Fitting an antibody to the CMP domain of SATB2

How does an antibody grip a surface where oily side chains lie among charged ones? That is the problem posed by this site on the CMP domain of the human DNA-binding protein SATB2. Its loops and helices present tryptophan, leucine, valine and methionine, alongside an arginine and several aspartates.

The target sequence is: GLMIPVFCVVEQLDGSLEYDNREEHAEFVLVRKDVLFSQLVETALLALGYSHSSAAQAQGIIKLGRWNPLPLSYVTDAPDATVADMLQDVYHVVTLKIQLQS

We start from this antibody Fv: VH: EVQLVESGGGLVQPGGSLRLSCAASGFTFSKFTMNWVRQAPGKGLEWVGEIKNRLDSYTTHYAESVKGRFTISRDDSKNSLYLQMNSLKTEDTAVYYCARLLGNSFSDYLAASEFSPWGQGTTVTVSS VL: DIVMTQTPLSLSVTPGQPASISCKSSQSLLNKFGNQALNWVLQKPGQSPQRLIYEASYRSSGVPDRFSGSGSGTDFTLKISRVEAEDVGVYYCMQSKSPTTFGQGTKLEIK

In silico complex, binder last:
């Protein structure tokens, strides 16, 4: 189809010193194949109902098996790379970890 | 079936030029870094150069022994890889292979477990 | 350039006996993804090269279990637990962290 399901884990730190107080929301997000990879985090957060301000400020990390956690720039910094270019073959084993900024 | 097929080898005099082609099939050629590797008679494998994919701006790298004389190009619409060889020397006499090696891009490493094709080779002889 | 050094350069082995080939690199082959960018390639007589091992230790599809790769950083080893006649050829280590370079090759013969 025209979409790729991306498994997203969205984390918001509450500033607490208590362990395990973090809120994490894990959900598959359908992302159009032609979305630019640089826009993946923002697009995913908007699809999950977060505000434009939160979505524009969030940072993401790709987790893939035993690989090092990868900032999106380690995957590609090509401005015309799409989500399909980068993830089409591996979406089923990738987690997009998103940390909301406060 | 995954295949790489080289062509264009032949006999050429020192100082001459020759263009090699490699036709790819059975995989998505445009996703991968492509390589030329050569083997002089009775010698080991020597990497000649690479050309990366569109997402790495088709960047090329060359072995020092061929830099400035050889040019690698690709045409993704034709699933084809090329090696233009200029100012040929007798030392360039070898079998030339095209290959999809484990490259150094994200896409190349993602596909590391996939079959890593080499062509059958094409022979270049540089002799007076 | 990353220099790849193989030892030994030649092996003569009785069928059924083990064989071991060492490959040392001039720089660590650990890449930014956390993978060891080391491959083993075999060229049988009269044939094109074929990959045996990728990422130091993973066998390519169709490669028998008697082949195993190990190592990390700069020191890598290919082992054949029981050499068979079909294993004859030249074995190369090959790095893929930066522009590719090959070791000198190890010729394996049956004695």
């Amino acid at each position: 189809g025209l979409m790729i399901p991306v498994f997203c884990v969205v984390e918001q730190l509450d500033g607490s010193l208590e362990y395990d107080n973090r809120e994490e929301h894990a959900e598959f997000v359908l992302v159009r194949k032609d979305v630019l990879f640089s826009q993946l985090v923002e697009t995913a957060l908007l699809a999950l109902g977060y505000s434009h301000s939160s979505a524009a400020q969030a940072q993401g990390i790709i987790k893939l098996g035993r690989w090092n956690p990868l900032p999106l720039s380690y995957v590609t910094d090509a401005p015309d790379a799409t989500v399909a270019d980068m993830l089409q073959d591996v979406y089923h084993v990738v987690t997009l970890k998103i940390q909301l900024q406060s | 079936e995954v295949q790489l097929v080289e062509s264009g080898g032949g006999l050429v005099q020192p100082g001459g030029s020759l263009r090699l082609s490699c036709a790819a099939s059975g995989f998505t050629f445009s996703k991968f870094t492509m390589n030329w590797v050569r083997q002089a008679p009775g010698k080991g494998l020597e990497w000649v150069g690479e050309i990366k994919n569109r997402l790495d701006s088709y960047t090329t790298h060359y072995a020092e022994s061929v830099k400035g004389r050889f040019t690698i190009s690709r045409d993704d619409s034709k699933n084809s890889l090329y090696l233009q060889m200029n100012s040929l020397k007798t030392e360039d006499t070898a079998v030339y292979y095209c290959a999809r090696l484990l490259g150094n891009s994200f896409s190349d490493y993602l596909a590391a477990s996939e079959f890593s094709p080499w062509g059958q080779g094409t022979t270049v002889t540089v002799s007076s | 350039d990353i220099v790849m050094t193989q030892t030994p350069l030649s092996l003569s082995v009785t069928p059924g006996q083990p064989a071991s080939i060492s490959c040392k690199s001039s720089q660590s082959l650990l890449n930014k993804f956390g993978n060891q960018a080391l491959n083993w390639v075999l060229q049988k007589p009269g044939q094109s090269p074929q990959r045996l091992i990728y990422e130091a230790s993973y066998r390519s599809s169709g490669v028998p279990d008697r082949f195993s790769g190990s190592g990390s950083g700069t020191d890598f080893t290919l082992k054949i637990s029981r050499v068979e006649a079909e294993d004859v050829g030249v074995y190369y280590c090959m790095q893929s962290k930066s522009p590719t370079t090959f070791g000198q090759g190890t010729k394996l013969e049956i004695k």

Every structure and binding effect here is computed, and none is measured. Antibody residues carry HC for the heavy chain or LC for the light chain, and unlabelled residues belong to the target. Numbering runs sequentially along each chain.

At the outset, HC F106, HC Y109 and HC L110 in CDR-H3 gather around the target's W67, joined by LC F33 from CDR-L1. Salt bridges link HC K31 to D89, HC R54 to D80 and D85, and LC E55 to R66. Each variant is made from, and compared with, the best design so far, which we call the working design.

We begin with F to H at HC position 106 and Y to Q at LC position 58. The phenylalanine rests against W67, L70, V75 and M86, while the tyrosine, in CDR-L2, lies along R66 and hydrogen-bonds to it. Predicted affinity decreases sharply, and we keep the starting design. No reliable bound arrangement emerges, so there are no new contacts to read. A polar histidine may suit that oily patch poorly, but either mutation could be responsible.

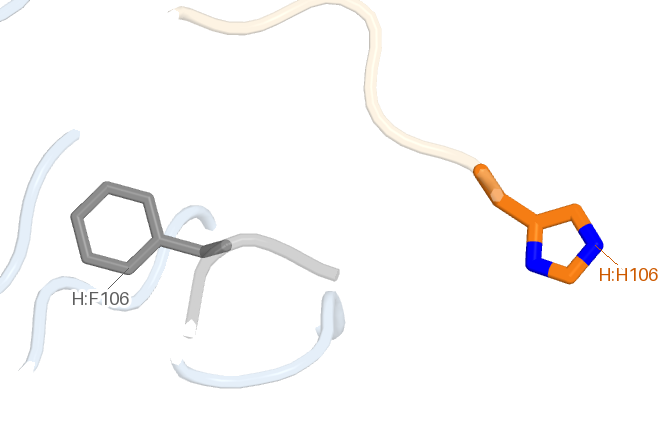
F to H at HC position 106, with the old binder laid onto the new pose, the old side chain gray and the new orange; target residues, blue in the close-ups, are too distant to be drawn here. Here and below, any dashes link polar atoms that lie close in one sampled model; the description keeps to bonds found in a majority of the models.

Next come N to L at LC position 31 and N to V at LC position 35. These CDR-L1 asparagines only graze N68 and W67, respectively. The variant underperforms in silico and is set aside. LC V35 packs against W67, LC L31 finds no lasting partner, and LC K32 loses its backbone hydrogen bond to N68. Perhaps one of the asparagines helps shape the loop.

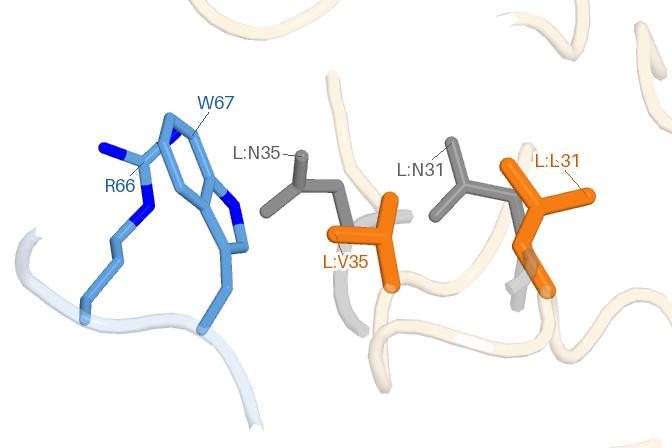
N to L at LC position 31 and N to V at LC position 35, with target R66 and W67.

Now we combine L to V at HC position 110, F to M at LC position 33, and N to A at LC position 35. The leucine touches W67 and V90, the phenylalanine covers W67 and L70 with a backbone hydrogen bond to N68, and the asparagine brushes W67. This is expected to be a much weaker binder, so we drop it. LC M33 and LC A35 keep the old partners, but HC V110 trades V90 for L70, the antibody shifts, and HC F106 leaves L70 and M86. Trimming several side chains together may unseat the hydrophobic cluster.

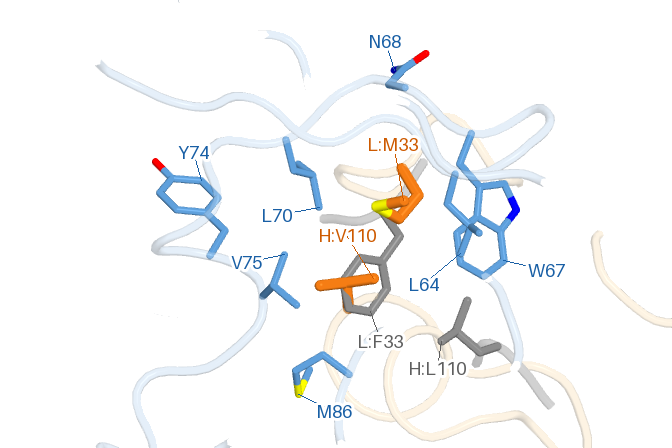
F to M at LC position 33 and L to V at HC position 110, with target residues including W67, N68 and L70.

We return to the asparagines that skim N68 and W67, with N to H at LC position 31 and N to D at LC position 35. The variant scores below the working design, which stands. LC H31 makes no steady contact, while LC D35 gains a salt bridge to R66 and leans on W67. However, HC F106 loses W67, L70 and M86, and HC D56 comes close to the like-charged D77. Those costs plausibly outweigh the new bridge.

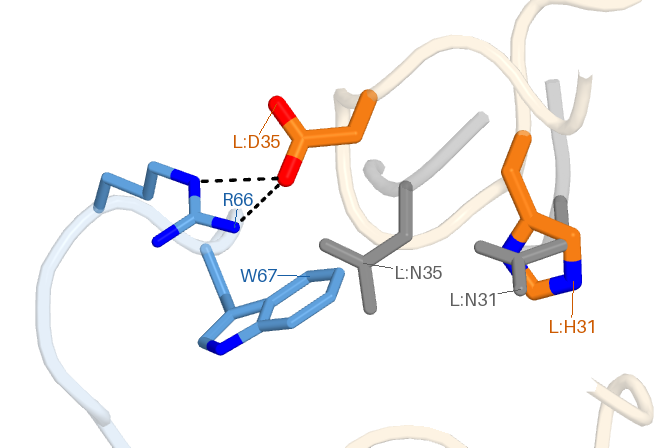
N to H at LC position 31 and N to D at LC position 35, with target R66 and W67.

Over in CDR-H2, we have L to S at HC position 55 and S to N at HC position 57. The leucine contacts A81, D85 and M86, and the serine has no regular partner. Predicted affinity increases slightly, and both mutations enter the working design. HC S55 still touches M86 and makes a backbone hydrogen bond to T76. HC N57 hydrogen-bonds to D77 and meets A78, and HC R54 adds a hydrogen bond to the backbone of D80. Polar groups seem to suit this aspartate-rich loop, though neither mutation can claim the gain alone.

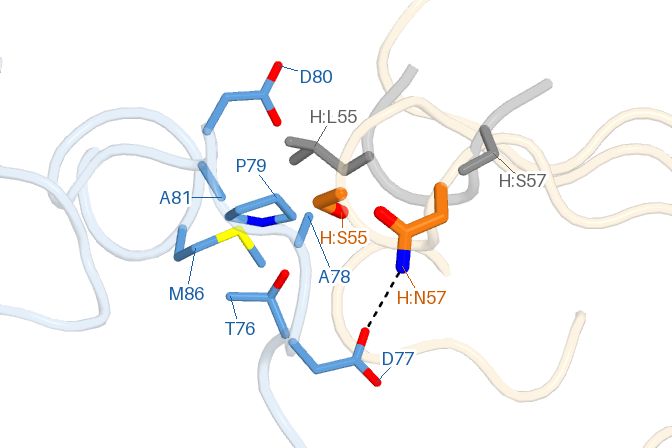
L to S at HC position 55 and S to N at HC position 57, with target T76 through A81 and M86.

The next variant carries D to E at HC position 56, Y to M at HC position 109, and N to V at LC position 35. The aspartate has no stable contact, the tyrosine presses on W67, and the asparagine just reaches that ring. It outperforms the working design in silico, and we carry all three forward. HC E56 remains unengaged, HC M109 stays on W67, and LC V35 grazes R66 and W67. Flexible methionine might fit the tryptophan more comfortably, but such similar contacts do not explain the gain.

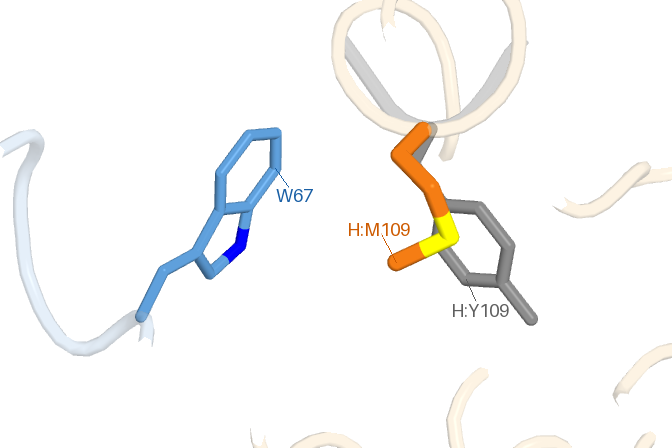
Y to M at HC position 109, with target W67.

Consider a single mutation, E to D at LC position 55, where the glutamate forms a salt bridge with R66. Predicted affinity is essentially unchanged, and the glutamate stays. The shorter aspartate no longer holds the arginine, and LC Y58 stops packing against it too. This bridge apparently adds little, perhaps because water competes well for exposed charges.

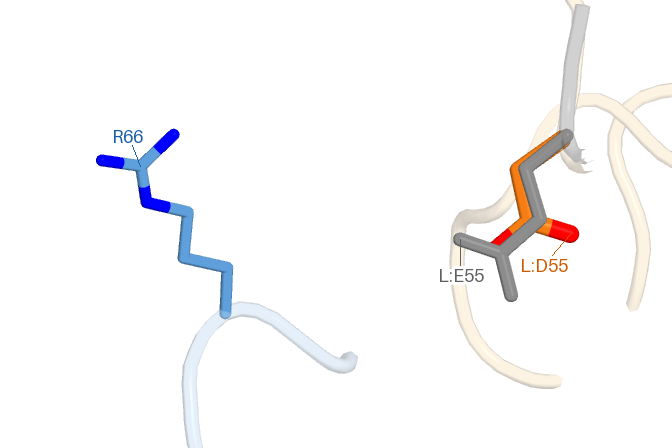
E to D at LC position 55, with target R66.

Now take F to V at LC position 33 with Y to Q at LC position 58. The first ring sits on W67 and L70, the second on R66. The variant scores far below the working design and is discarded. LC V33 retains those neighbours and the backbone bond to N68, but LC Q58 lets go of the target, HC F106 loses L70, and LC K32 moves from Y74 to L70. Valine probably covers less surface than a ring, although the tyrosine's loss may matter too.

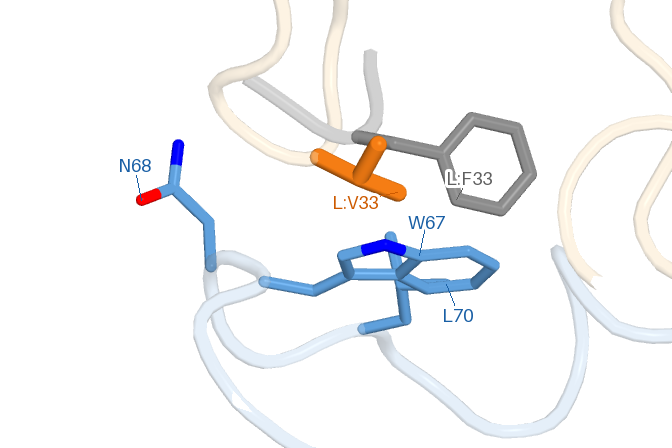
F to V at LC position 33, with target W67, N68 and L70.

Back in CDR-H3, S to F at HC position 107 replaces a serine that hardly reaches M86. The result is expected to be a slightly stronger binder and becomes the working design. The new ring packs against M86, while R66 loses its salt bridge with LC E55 and its packing with LC Y58. Methionine pairs well with aromatic rings, and covering it is the likely benefit.

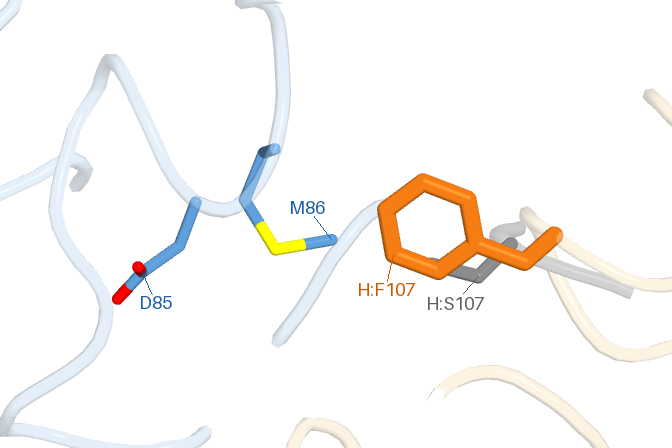
S to F at HC position 107, with target D85 and M86.

Then we have N to Y at HC position 53, N to S at HC position 57, and P to R at LC position 99, in CDR-L3. Of the old residues, only HC N57 engages the target, by a hydrogen bond to D77. The variant scores about level and is not adopted. HC Y53 and LC R99 find no steady partners, and HC S57 merely brushes A78, suggesting that the D77 bond is dispensable.

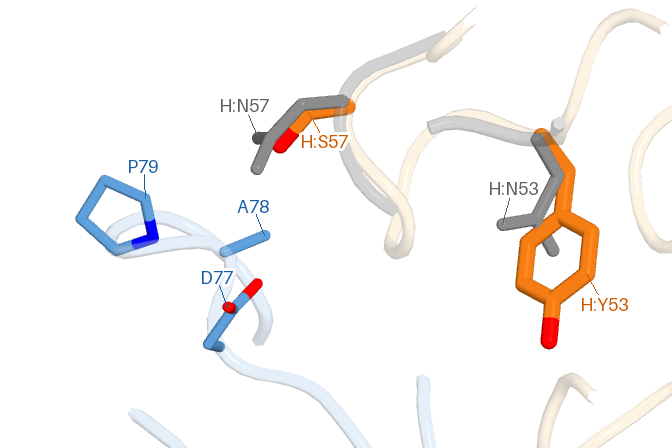
N to Y at HC position 53 and N to S at HC position 57, with target D77, A78 and P79.

Another pair is F to W at HC position 106 and F to S at LC position 33. HC F106 now nestles among L64, W67, L70, V75 and M86, and LC F33 still covers W67 and L70. Predicted affinity decreases greatly, so both phenylalanines stay. The tryptophan reaches I62 and Y74 and hydrogen-bonds to the backbone of M86, but gives up L64 and L70. The serine keeps the old partners with far less nonpolar surface. Too much bulk at one position, too little at the other, or both could explain the loss.

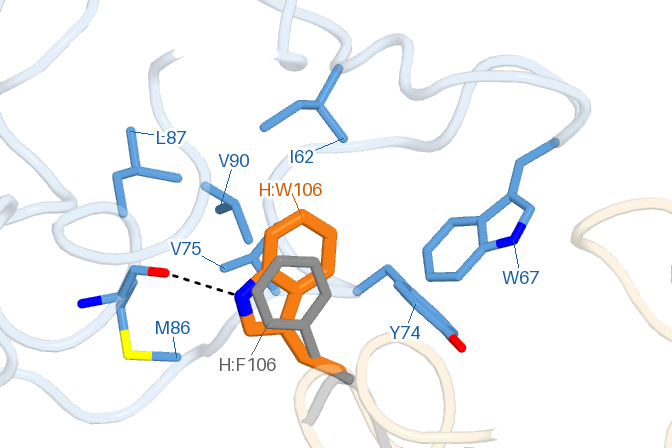
F to W at HC position 106, with target residues including I62, W67, Y74, V75 and M86.

Here is N to S at HC position 57 on its own, replacing the asparagine that bonds to D77. It performs about equally in silico, and we retain the asparagine. The serine only skims D77 and A78, while the light chain's contacts with R66 rearrange. Again, the D77 bond appears to count for little.

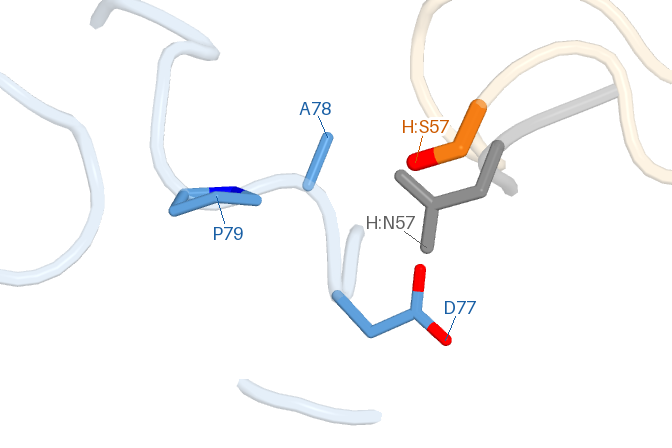
N to S at HC position 57, with target D77, A78 and P79.

We move to S to L at HC position 55 with F to Y at LC position 33. The serine contacts T76 and M86, and the phenylalanine W67, N68 and L70. Predicted affinity holds about steady, and the working design stands. The leucine lies against A78, A81 and M86, and the hydrogen bonds to T76 and D77 disappear. The tyrosine reproduces the phenylalanine's contacts, so preserving the ring may be enough there.

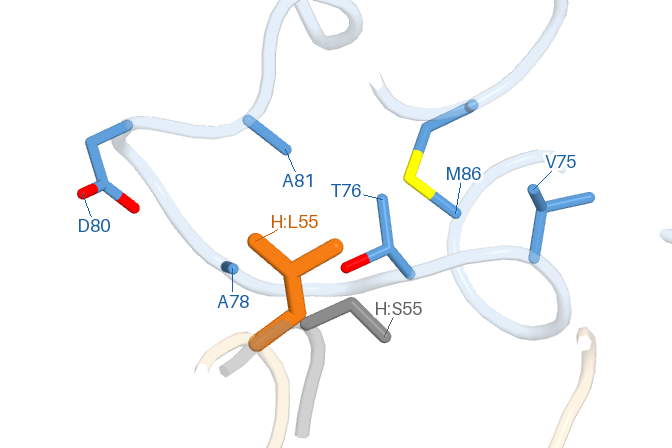
S to L at HC position 55, with target residues including T76, A78, A81 and M86.

Next is L to M at HC position 110, where the leucine fits against L64, W67 and V90. This variant is expected to be a weaker binder, and the leucine stays. Methionine touches the very same residues, and although contacts shift around R66, similar shifts appear harmless in other variants. The contacts therefore leave the loss unexplained. Branched leucine may simply fill the space better than a flexible chain.

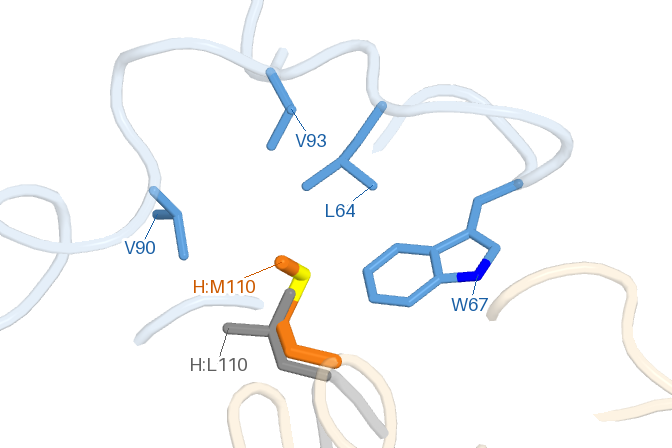
L to M at HC position 110, with target L64, W67, V90 and V93.

Now S to L at HC position 55 is paired with F to I at HC position 107. Both old residues touch M86, and the serine also has its backbone bond to T76. The variant scores on a par with the working design, which we keep. HC I107 stays on M86, and HC L55 meets A78, A81 and D85 as the bonds to T76 and D77 are lost. Nonpolar packing may compensate for those bonds, and M86 seems to accept an aliphatic partner.

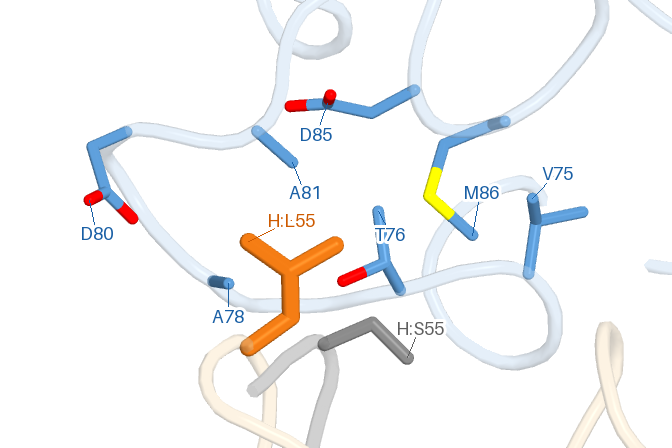
S to L at HC position 55, with target residues including T76, A78, A81, D85 and M86.

The best design overall thus carries HC S55, HC E56, HC N57, HC F107, HC M109 and LC V35. It scores far above the starting antibody, and its interface is predicted with confidence.

Its sequence is: VH: EVQLVESGGGLVQPGGSLRLSCAASGFTFSKFTMNWVRQAPGKGLEWVGEIKNRSENYTTHYAESVKGRFTISRDDSKNSLYLQMNSLKTEDTAVYYCARLLGNSFFDMLAASEFSPWGQGTTVTVSS VL: DIVMTQTPLSLSVTPGQPASISCKSSQSLLNKFGVQALNWVLQKPGQSPQRLIYEASYRSSGVPDRFSGSGSGTDFTLKISRVEAEDVGVYYCMQSKSPTTFGQGTKLEIK

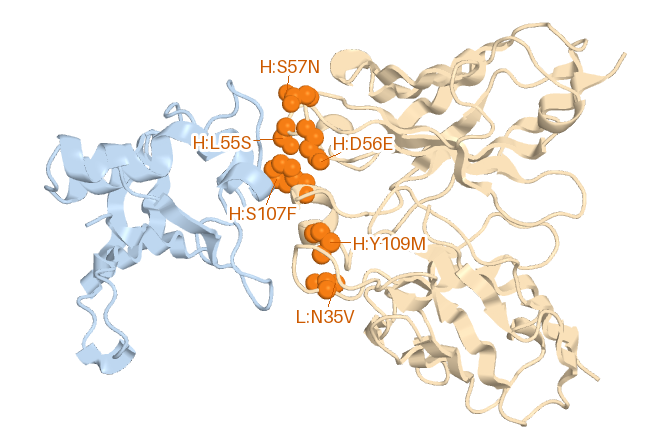
The whole final complex, with the target pale blue, the antibody pale orange, and side chains that differ from the start as orange spheres.

So what does this target want? The predictions favor a well-fitted hydrophobic cover over W67 and its neighbours: phenylalanine at HC position 106, leucine at HC position 110, and phenylalanine or tyrosine at LC position 33. Of these, only the leucine is tested in isolation. They also favor a nonpolar side chain at HC position 107 against M86 and, as a group, HC E56, HC M109 and LC V35.

Around that centre, HC K31 and HC R54 pair with aspartates and LC K32 contacts N68 and Y74, though none is varied. HC S55 and HC N57 together offer a small predicted gain, but both positions tolerate alternatives, as does LC position 55. Every variant replacing LC N31 or LC Y58 underperforms in silico, always alongside other mutations. Above all, the predictions discourage small or polar replacements for the central rings, and giving up central packing for an extra salt bridge or hydrogen bond.